Shaping a nanobody against PrtN

The starting design is a nanobody of 122 residues, modelled against the pyocin activator protein PrtN from Acinetobacter.

Target sequence: MRNTSDIQLMLLEKYKHSPVILLETVLKDFFPHLNLSSAKKKAACQMLPFPVFKAEKSQKSPYLVNIFDLAKYLAKQSNLGTKDWENMNR

Starting design: QVQLQESGGGLVQAGGSLRLSCAASGSISDIERMGWYRQAPGKEREFVATILTSGVANYADSVKGRFTISRDNAKNTVYLQMNSLKPEDTAVYYCAVVVLLPGRPGGWEEYWGQGTQVTVSS

This is the structural model for those sequences.
Amino acid sequence: MRNTSDIQLMLLEKYKHSPVILLETVLKDFFPHLNLSSAKKKAACQMLPFPVFKAEKSQKSPYLVNIFDLAKYLAKQSNLGTKDWENMNR
Amino acid sequence: QVQLQESGGGLVQAGGSLRLSCAASGSISDIERMGWYRQAPGKEREFVATILTSGVANYADSVKGRFTISRDNAKNTVYLQMNSLKPEDTAVYYCAVVVLLPGRPGGWEEYWGQGTQVTVSS
């Protein structure tokens, strides 16, 4: 079972120690099947399963994701996947 | 499949209060986000408030300081305490949830309730 701290360290290494990354980058790297336009609409209405924010109150400002929040989400998904595998193999 | 049941709507005088509830049932694996949205006649549905499993909440600017969202994770229920109600708060209020699906980074689905009417009179 991976914990959030391990995933956070991996993400920090991946993103050259930036603690904040673009939502667009998160989608390309972890959700390549998701439409960016649809994801932005979900971000604006708070329907994504992880927090997003803007650095500025401009409509042109991109959505950002904190690495720790992404790590928490990925850890939850990994643990759910392990649990599902165990149930299928009983 | 997740089923959502809203309650607590009704008619109230301006300045009054209402508390909305929404209980989730069915095939529930992990409800990461629960929230409230509203739609007034002739307008698009708008975000009101959301709350994560952690308790972190976010609010639309129009309701900050007047509305409070909370959730009971054991009961899979979300609440919206609405104080200092104004006629412009009149709308159908919808409950919505984001449910995590196992084993996939992009594995989530959203479910919506049928809505509950809130009417605020002068």
């Amino acid at each position: 079972m991976r914990n959030t701290s391990d995933i956070q360290l991996m993400l920090l290494e991946k993103y050259k120690h930036s603690p904040v990354i673009l939502l667009e980058t998160v989608l390309k790297d972890f959700f390549p099947h998701l439409n960016l336009s649809s994801a932005k609409k979900k971000a604006a209405c708070q329907m994504l399963p992880f927090p997003v924010f803007k650095a500025e109150k401009s409509q042109k400002s991109p959505y950002l994701v904190n690495i720790f929040d992404l790590a928490k989400y990925l850890a939850k998904q990994s643990n759910l996947g392990t649990k599902d595998w165990e149930n299928m193999n009983r | 499949q997740v089923q959502l049941q809203e309650s607590g709507g009704g008619l109230v005088q301006a300045g009054g209060s209402l508390r909305l509830s929404c209980a989730a049932s069915g095939s529930i694996s992990d409800i990461e986000r629960m929230g409230w949205y509203r739609q007034a006649p002739g307008k698009e549905r708008e975000f009101v408030a959301t709350i994560l499993t952690s308790g972190v909440a976010n609010y639309a600017d129009s309701v900050k300081g007047r509305f409070t969202i909370s959730r009971d994770n054991a009961k899979n229920t979300v609440y919206l305490q609405m104080n200092s109600l104004k006629p412009e708060d009149t709308a159908v209020y919808y409950c919505a949830v984001v449910v995590l699906l196992p084993g996939r980074p992009g594995g989530w689905e959203e479910y919506w309730g049928q809505g509950t009417q809130v009417t605020v009179s002068s």

Numbering runs sequentially along each chain, without an antibody scheme. The nanobody's CDR3 loop lies across target Phe31, Pro49 and the helix carrying Tyr73 through Leu80. CDR1, CDR2 and several framework residues gather around target Cys45 through Pro51.

Structures and outcomes here are computed, not measured, with each change judged by how a prediction model rates the interface. Every mutant is built on and compared with the template, the best design so far. Changed residues always belong to the binder, and the partners they touch belong to the target.

Problem: Thr50 in CDR2 rests against Gln46. What does T50R do?

Solution: It is predicted to weaken binding greatly, and the mutant has no reliable pose. Binder Arg33, Tyr37 and Phe47 also surround target Gln46, so a long, charged side chain probably lacks room.

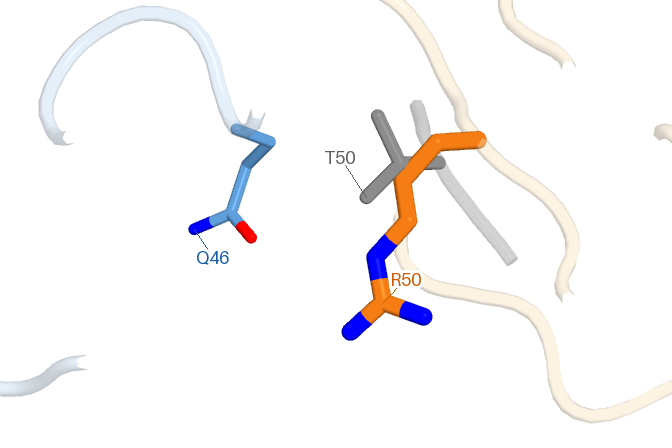
T50R beside target Gln46, with the old side chain gray, the new one orange and the target blue. Here and below, any dashes link polar atoms that lie close in one sampled model; the discussion ignores those that don't recur across predictions.

Problem: In CDR3, Val98 packs against Met47 and Pro49, while the backbone of Arg104 hydrogen-bonds to Gln77. How do V98F and R104I fare together?

Solution: The mutant is far inferior by the score, and its placement is uncertain. Phenylalanine may overfill the space that valine occupies, but either change could be responsible.

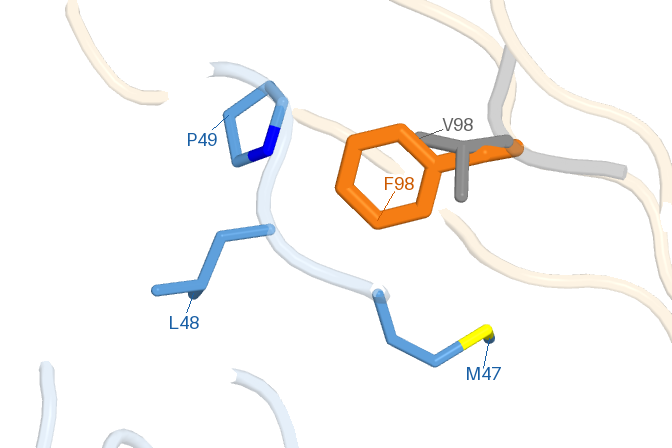
V98F with target Met47, Leu48 and Pro49.

Problem: What if V98T alone alters that contact with Met47 and Pro49?

Solution: This is predicted to impair binding severely, again without a dependable pose. Threonine has nearly valine's shape but trades a methyl for a hydroxyl, which suggests that the site needs nonpolar character as well as fit.

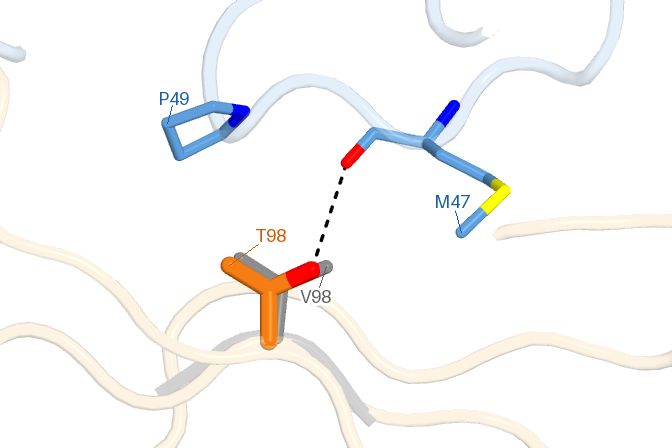
V98T with target Met47 and Pro49.

Problem: In CDR1, Glu32 touches Pro49 and forms a salt bridge with Lys76. Arg33 hydrogen-bonds to the Gln46 side chain and the backbones of Gln46 and Leu48. What follows from E32Q with R33S?

Solution: Predicted binding diminishes sharply, and no pose can be trusted. Glutamine lacks the charge for a salt bridge and serine lacks arginine's reach, so both losses may matter.

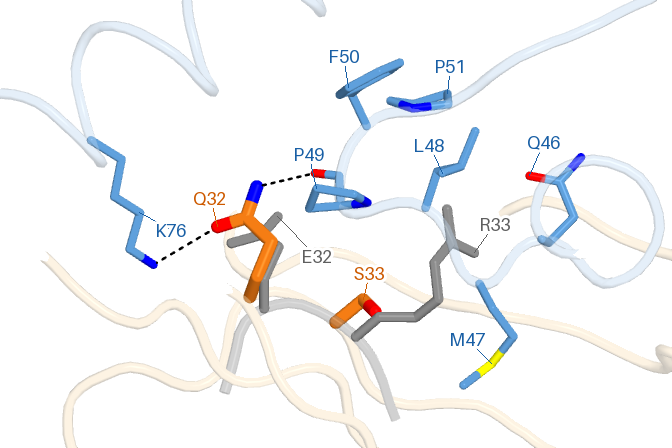
E32Q and R33S near target Gln46, Leu48, Pro49 and Lys76.

Problem: Asp30 lies against Leu80, and Arg33 holds Gln46 and Leu48. How does D30W with R33Q compare?

Solution: The pair is predicted to weaken binding, leaving the pose unresolved. Glutamine probably cannot reproduce arginine's hydrogen bonds, though tryptophan's bulk could also be at fault.

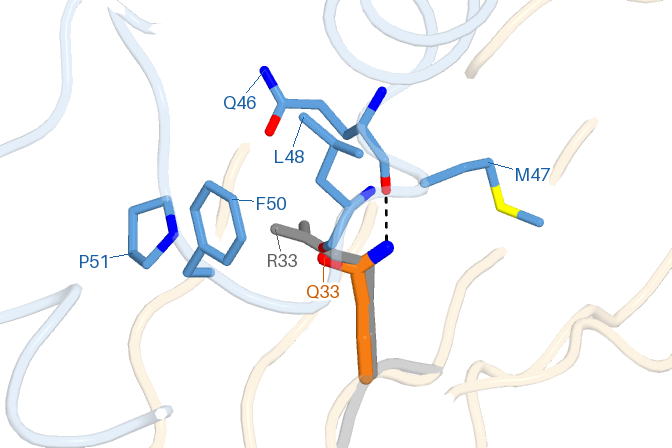
R33Q with target Gln46, Leu48 and Phe50.

Problem: Leu100 packs against Tyr73, Lys76 and Leu80. Trp108 sits among Phe31, Leu34, Leu48, Pro49 and Tyr73. What do L100I and W108F bring?

Solution: Together they are predicted to boost binding, and this mutant becomes the template. Ile100 keeps leucine's partners and adds Gln77, while Phe108 meets Phe31, Leu34, Lys42 and Pro49. The binder backbone gains hydrogen bonds from Leu101 to target Gln77 and from Gly106 to target Phe30, and Gly107 switches from Gln77 to Tyr73. The reshaped hydrophobic pair may let CDR3 settle more closely, though neither change can be credited alone.

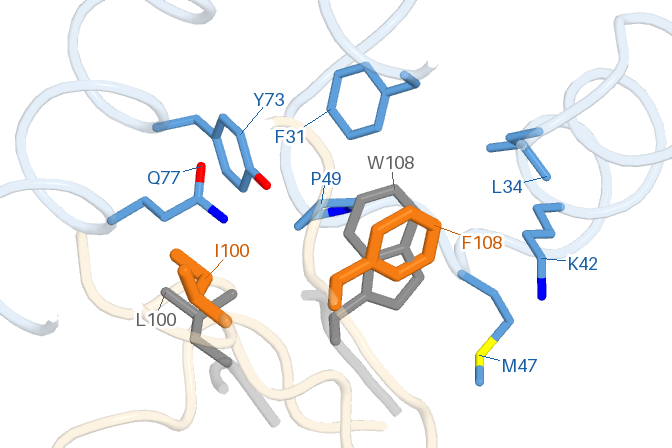
L100I and W108F among target Phe31, Leu34, Lys42, Pro49, Tyr73 and Gln77.

Problem: Glu109 has no lasting contact with the target. Does E109M matter?

Solution: Predicted binding is essentially unchanged, so the template stays. Methionine finds no steady partner either, which probably explains the indifference, although binder Arg104 now touches target His33.

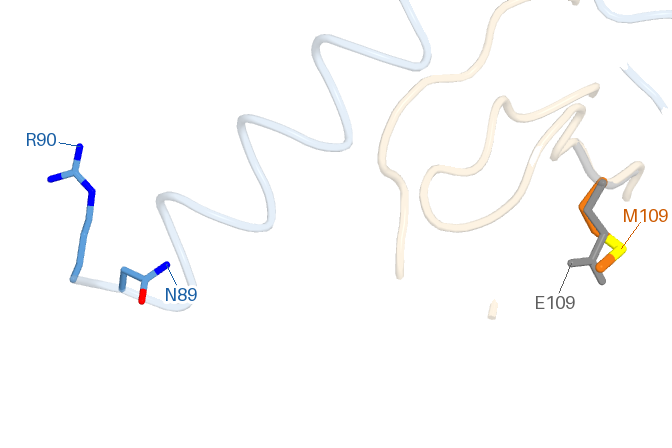
E109M with target Asn89 and Arg90.

Problem: Phe108 contacts Phe31, Leu34, Lys42 and Pro49. What is the effect of F108M?

Solution: It is predicted to diminish binding greatly. Methionine still reaches Phe31, Lys42 and Pro49, and exchanges Leu34 for Leu48. Since both tryptophan and phenylalanine are accommodated, a broad, rigid ring seems to fill this hydrophobic site better than a flexible chain.

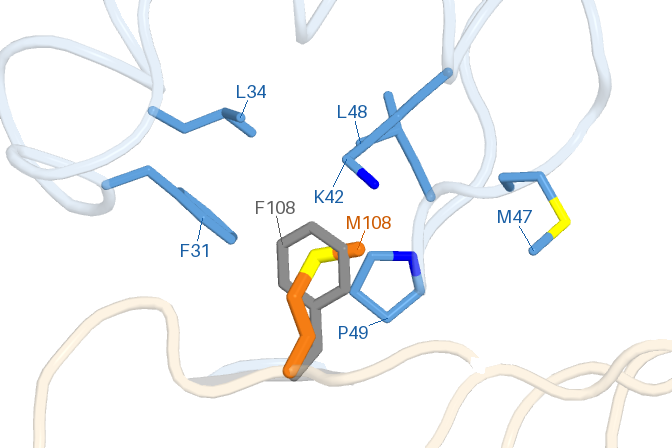
F108M among target Phe31, Leu34, Lys42, Leu48 and Pro49.

Problem: Ser29 only grazes Leu80, and Thr53 only grazes Lys76. What comes of S29D with T53S?

Solution: The mutant is superior by the score and takes over as the template. Ser53 hydrogen-bonds to Lys76, and binder Ala96 packs against target Met47, while Asp29 still just brushes Leu80. The new hydrogen bond may help, as may an acid near this lysine-bearing helix, but their shares are unknown.

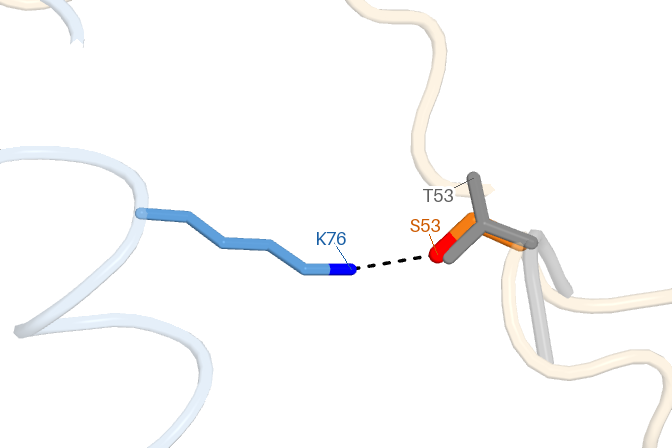
T53S beside target Lys76.

Problem: Asp30, now next to Asp29, leans on Leu80. How does D30S fare?

Solution: It is predicted to strengthen binding and joins the template. Ser30 keeps the Leu80 contact. Binder Asp29 gains a salt bridge with target Lys83, the Ile31 backbone hydrogen-bonds to target Lys76, and Pro102 reaches target Gly81, though the Ser53 hydrogen bond disappears. Removing one of two adjacent acids may let CDR1 sit better against the helix.

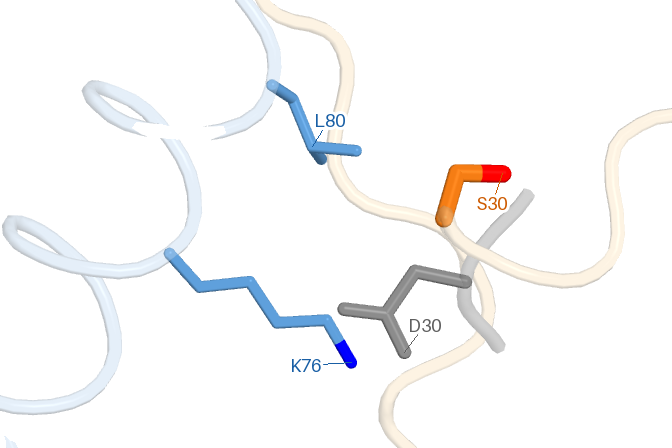
D30S with target Lys76 and Leu80.

Problem: The Leu101 backbone hydrogen-bonds to Gln77, and Pro102 packs against Leu80 and Gly81. What happens with L101G and P102N?

Solution: They are predicted to impair binding. Gly101 keeps the hydrogen bond, but Asn102 merely skims the helix, and binder Asp29 and Ile31 lose their bonds to the target. Adding glycine while removing proline probably loosens the loop.

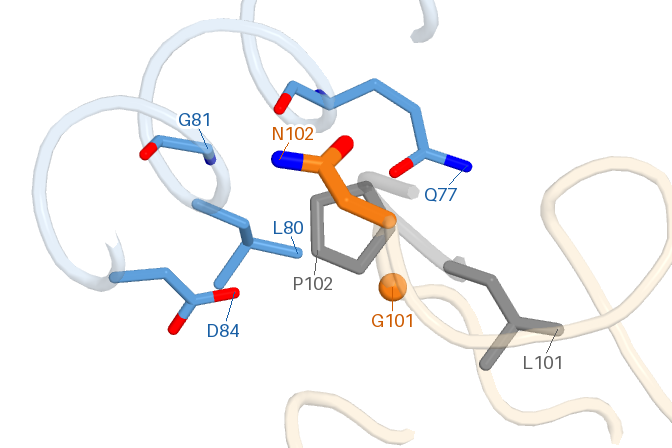
L101G and P102N near target Gln77, Leu80, Gly81 and Asp84.

Problem: Ala96 lightly touches Met47. Glu110 packs against Met47 and forms a salt bridge with Lys42. What about A96M with E110L?

Solution: By the score this mutant is far inferior, with no convincing pose. Leucine cannot pair with the lysine's charge, and methionine might crowd Met47. This pair cannot separate the two effects.

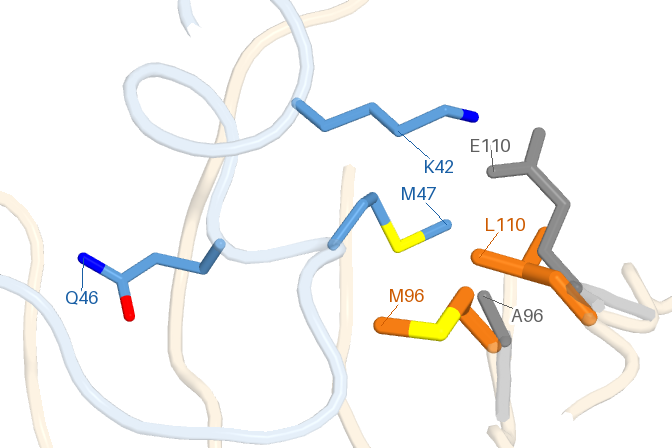
A96M and E110L overlaid on the template's pose, with target Lys42, Gln46 and Met47.

Problem: Ser54 is in faint contact with Lys72, and the Gly107 backbone hydrogen-bonds to Tyr73. How do S54D and G107D compare with the template?

Solution: Binding is predicted to weaken. Asp54 does form a salt bridge with Lys72, but Asp107 loses the Tyr73 bond, which passes to binder Gly106. The bonds from binder Asp29 and Ile31 go too. A side chain at 107 may disturb the loop by more than the new bridge repays.

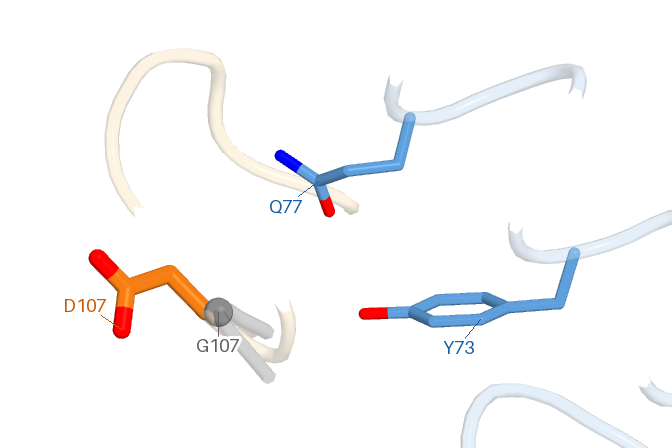
G107D with target Tyr73 and Gln77.

Problem: What does E110L do by itself, replacing the glutamate that meets Lys42 and Met47?

Solution: It is predicted to impair binding severely, and the pose is again unreliable. The earlier drop therefore needs no contribution from A96M. The salt bridge with Lys42 is probably an anchor that hydrophobic packing cannot replace.

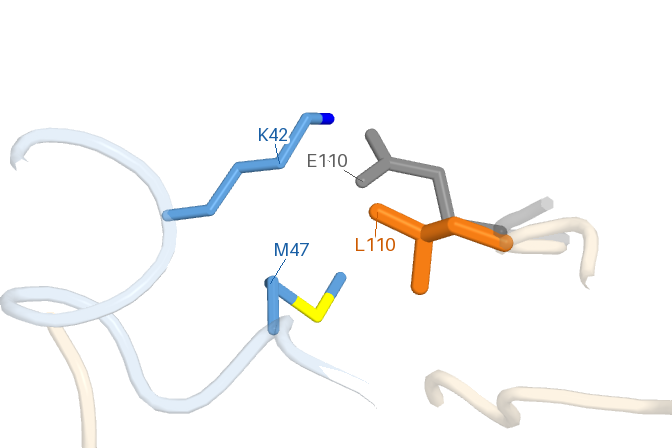
E110L overlaid on the template's pose, with target Lys42 and Met47.

Problem: Ile31 hydrogen-bonds to Lys76 through its backbone. What is the result of I31Q?

Solution: The change is predicted to diminish binding. Gln31 makes no lasting target contact, although binder Ser53 regains its bond to Lys76. Isoleucine may help shape CDR1 so that the backbone faces the lysine.

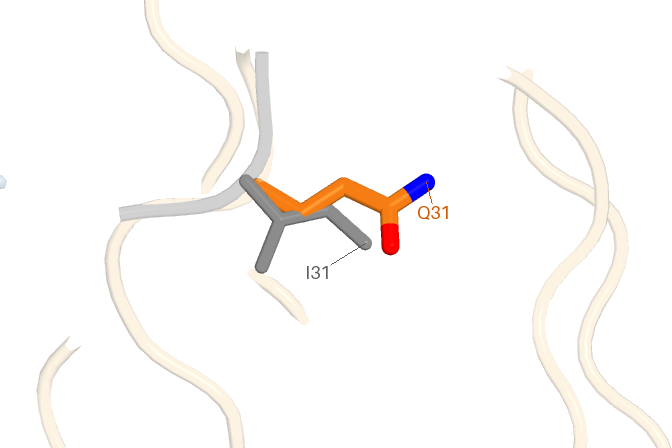
I31Q, with no target residue close enough to be drawn.

Problem: Ile100 packs against Tyr73, Lys76, Gln77 and Leu80, and Gly106 shares a backbone hydrogen bond with Phe30. Where do I100Q and G106T lead?

Solution: Predicted binding weakens greatly. Gln100 hydrogen-bonds to Tyr73 and Gln77 but gives up Lys76 and Leu80. Thr106 touches Phe31 and loses the Phe30 bond. Binder Asp29 also leaves target Lys83 and ends up near the like-charged Asp84. Lost hydrophobic packing and a distorted turn are both plausible causes.

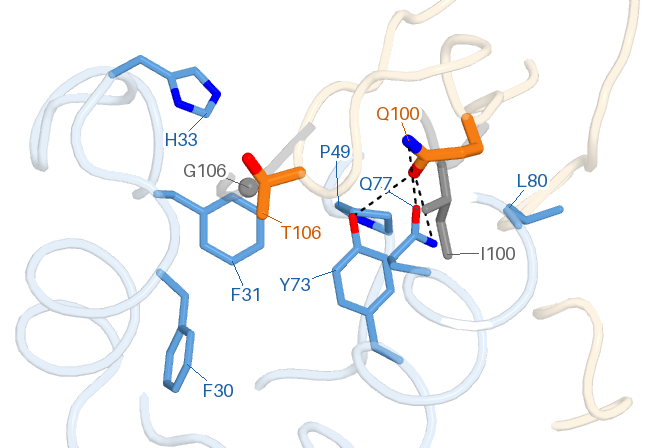
I100Q and G106T among target Phe30, Phe31, Tyr73, Gln77 and Leu80.

Problem: Ser30 touches Leu80, and Gly106 bonds to the Phe30 backbone. What do S30Y and G106R do?

Solution: The mutant is far inferior by the score. Tyr30 packs against Lys76 and Leu80, but binder Asp29 and Ile31 lose their bonds. Arg106 only brushes Phe31 and Tyr73. Both replacements of Gly106 lose the Phe30 bond, hinting that the turn needs glycine, though each comes with a second change.

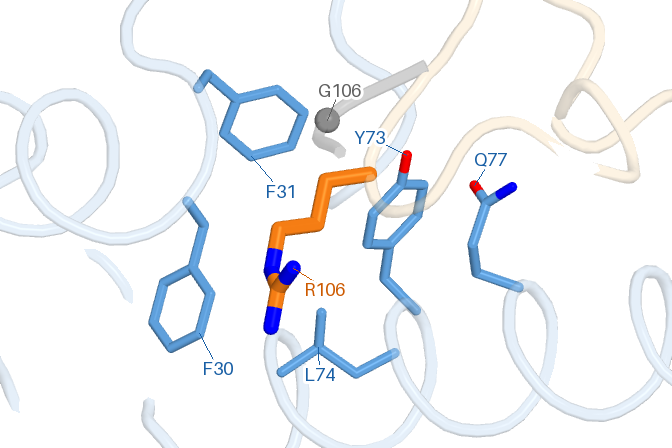
G106R with target Phe30, Phe31 and Tyr73.

The best design carries S29D, D30S, T53S, L100I and W108F. It is far superior to the start by the score, and its interface is modelled with confidence.

Final design: QVQLQESGGGLVQAGGSLRLSCAASGSIDSIERMGWYRQAPGKEREFVATILSSGVANYADSVKGRFTISRDNAKNTVYLQMNSLKPEDTAVYYCAVVVILPGRPGGFEEYWGQGTQVTVSS

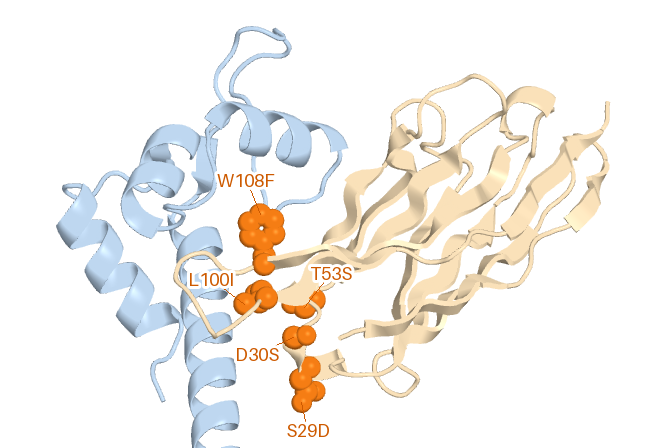
The final complex, with the target pale blue, the binder pale orange and the side chains that differ from the start as orange spheres.

The predictions favor a hydrophobic CDR3 core: an aromatic ring at binder position 108 against target Phe31, Leu34 and Pro49, valine at 98 against target Met47 and Pro49, and isoleucine at 100 along the target's Tyr73 to Leu80 helix. Around it, they favor acids facing lysines, most clearly binder Glu110 with target Lys42, and probably Glu32 with Lys76 and Asp29 with Lys83.

They also favor keeping binder Arg33 for hydrogen bonds around target Gln46, a compact threonine at 50, and serine at 30 beside Ile31. Binder Pro102, Gly106 and Gly107 appear to suit the loop's close approach, though they are tested only in paired changes. The things to avoid are polar side chains in the core, a flexible chain in place of the ring, bulk at the tight positions, and any new contact that costs the existing salt bridges and backbone hydrogen bonds.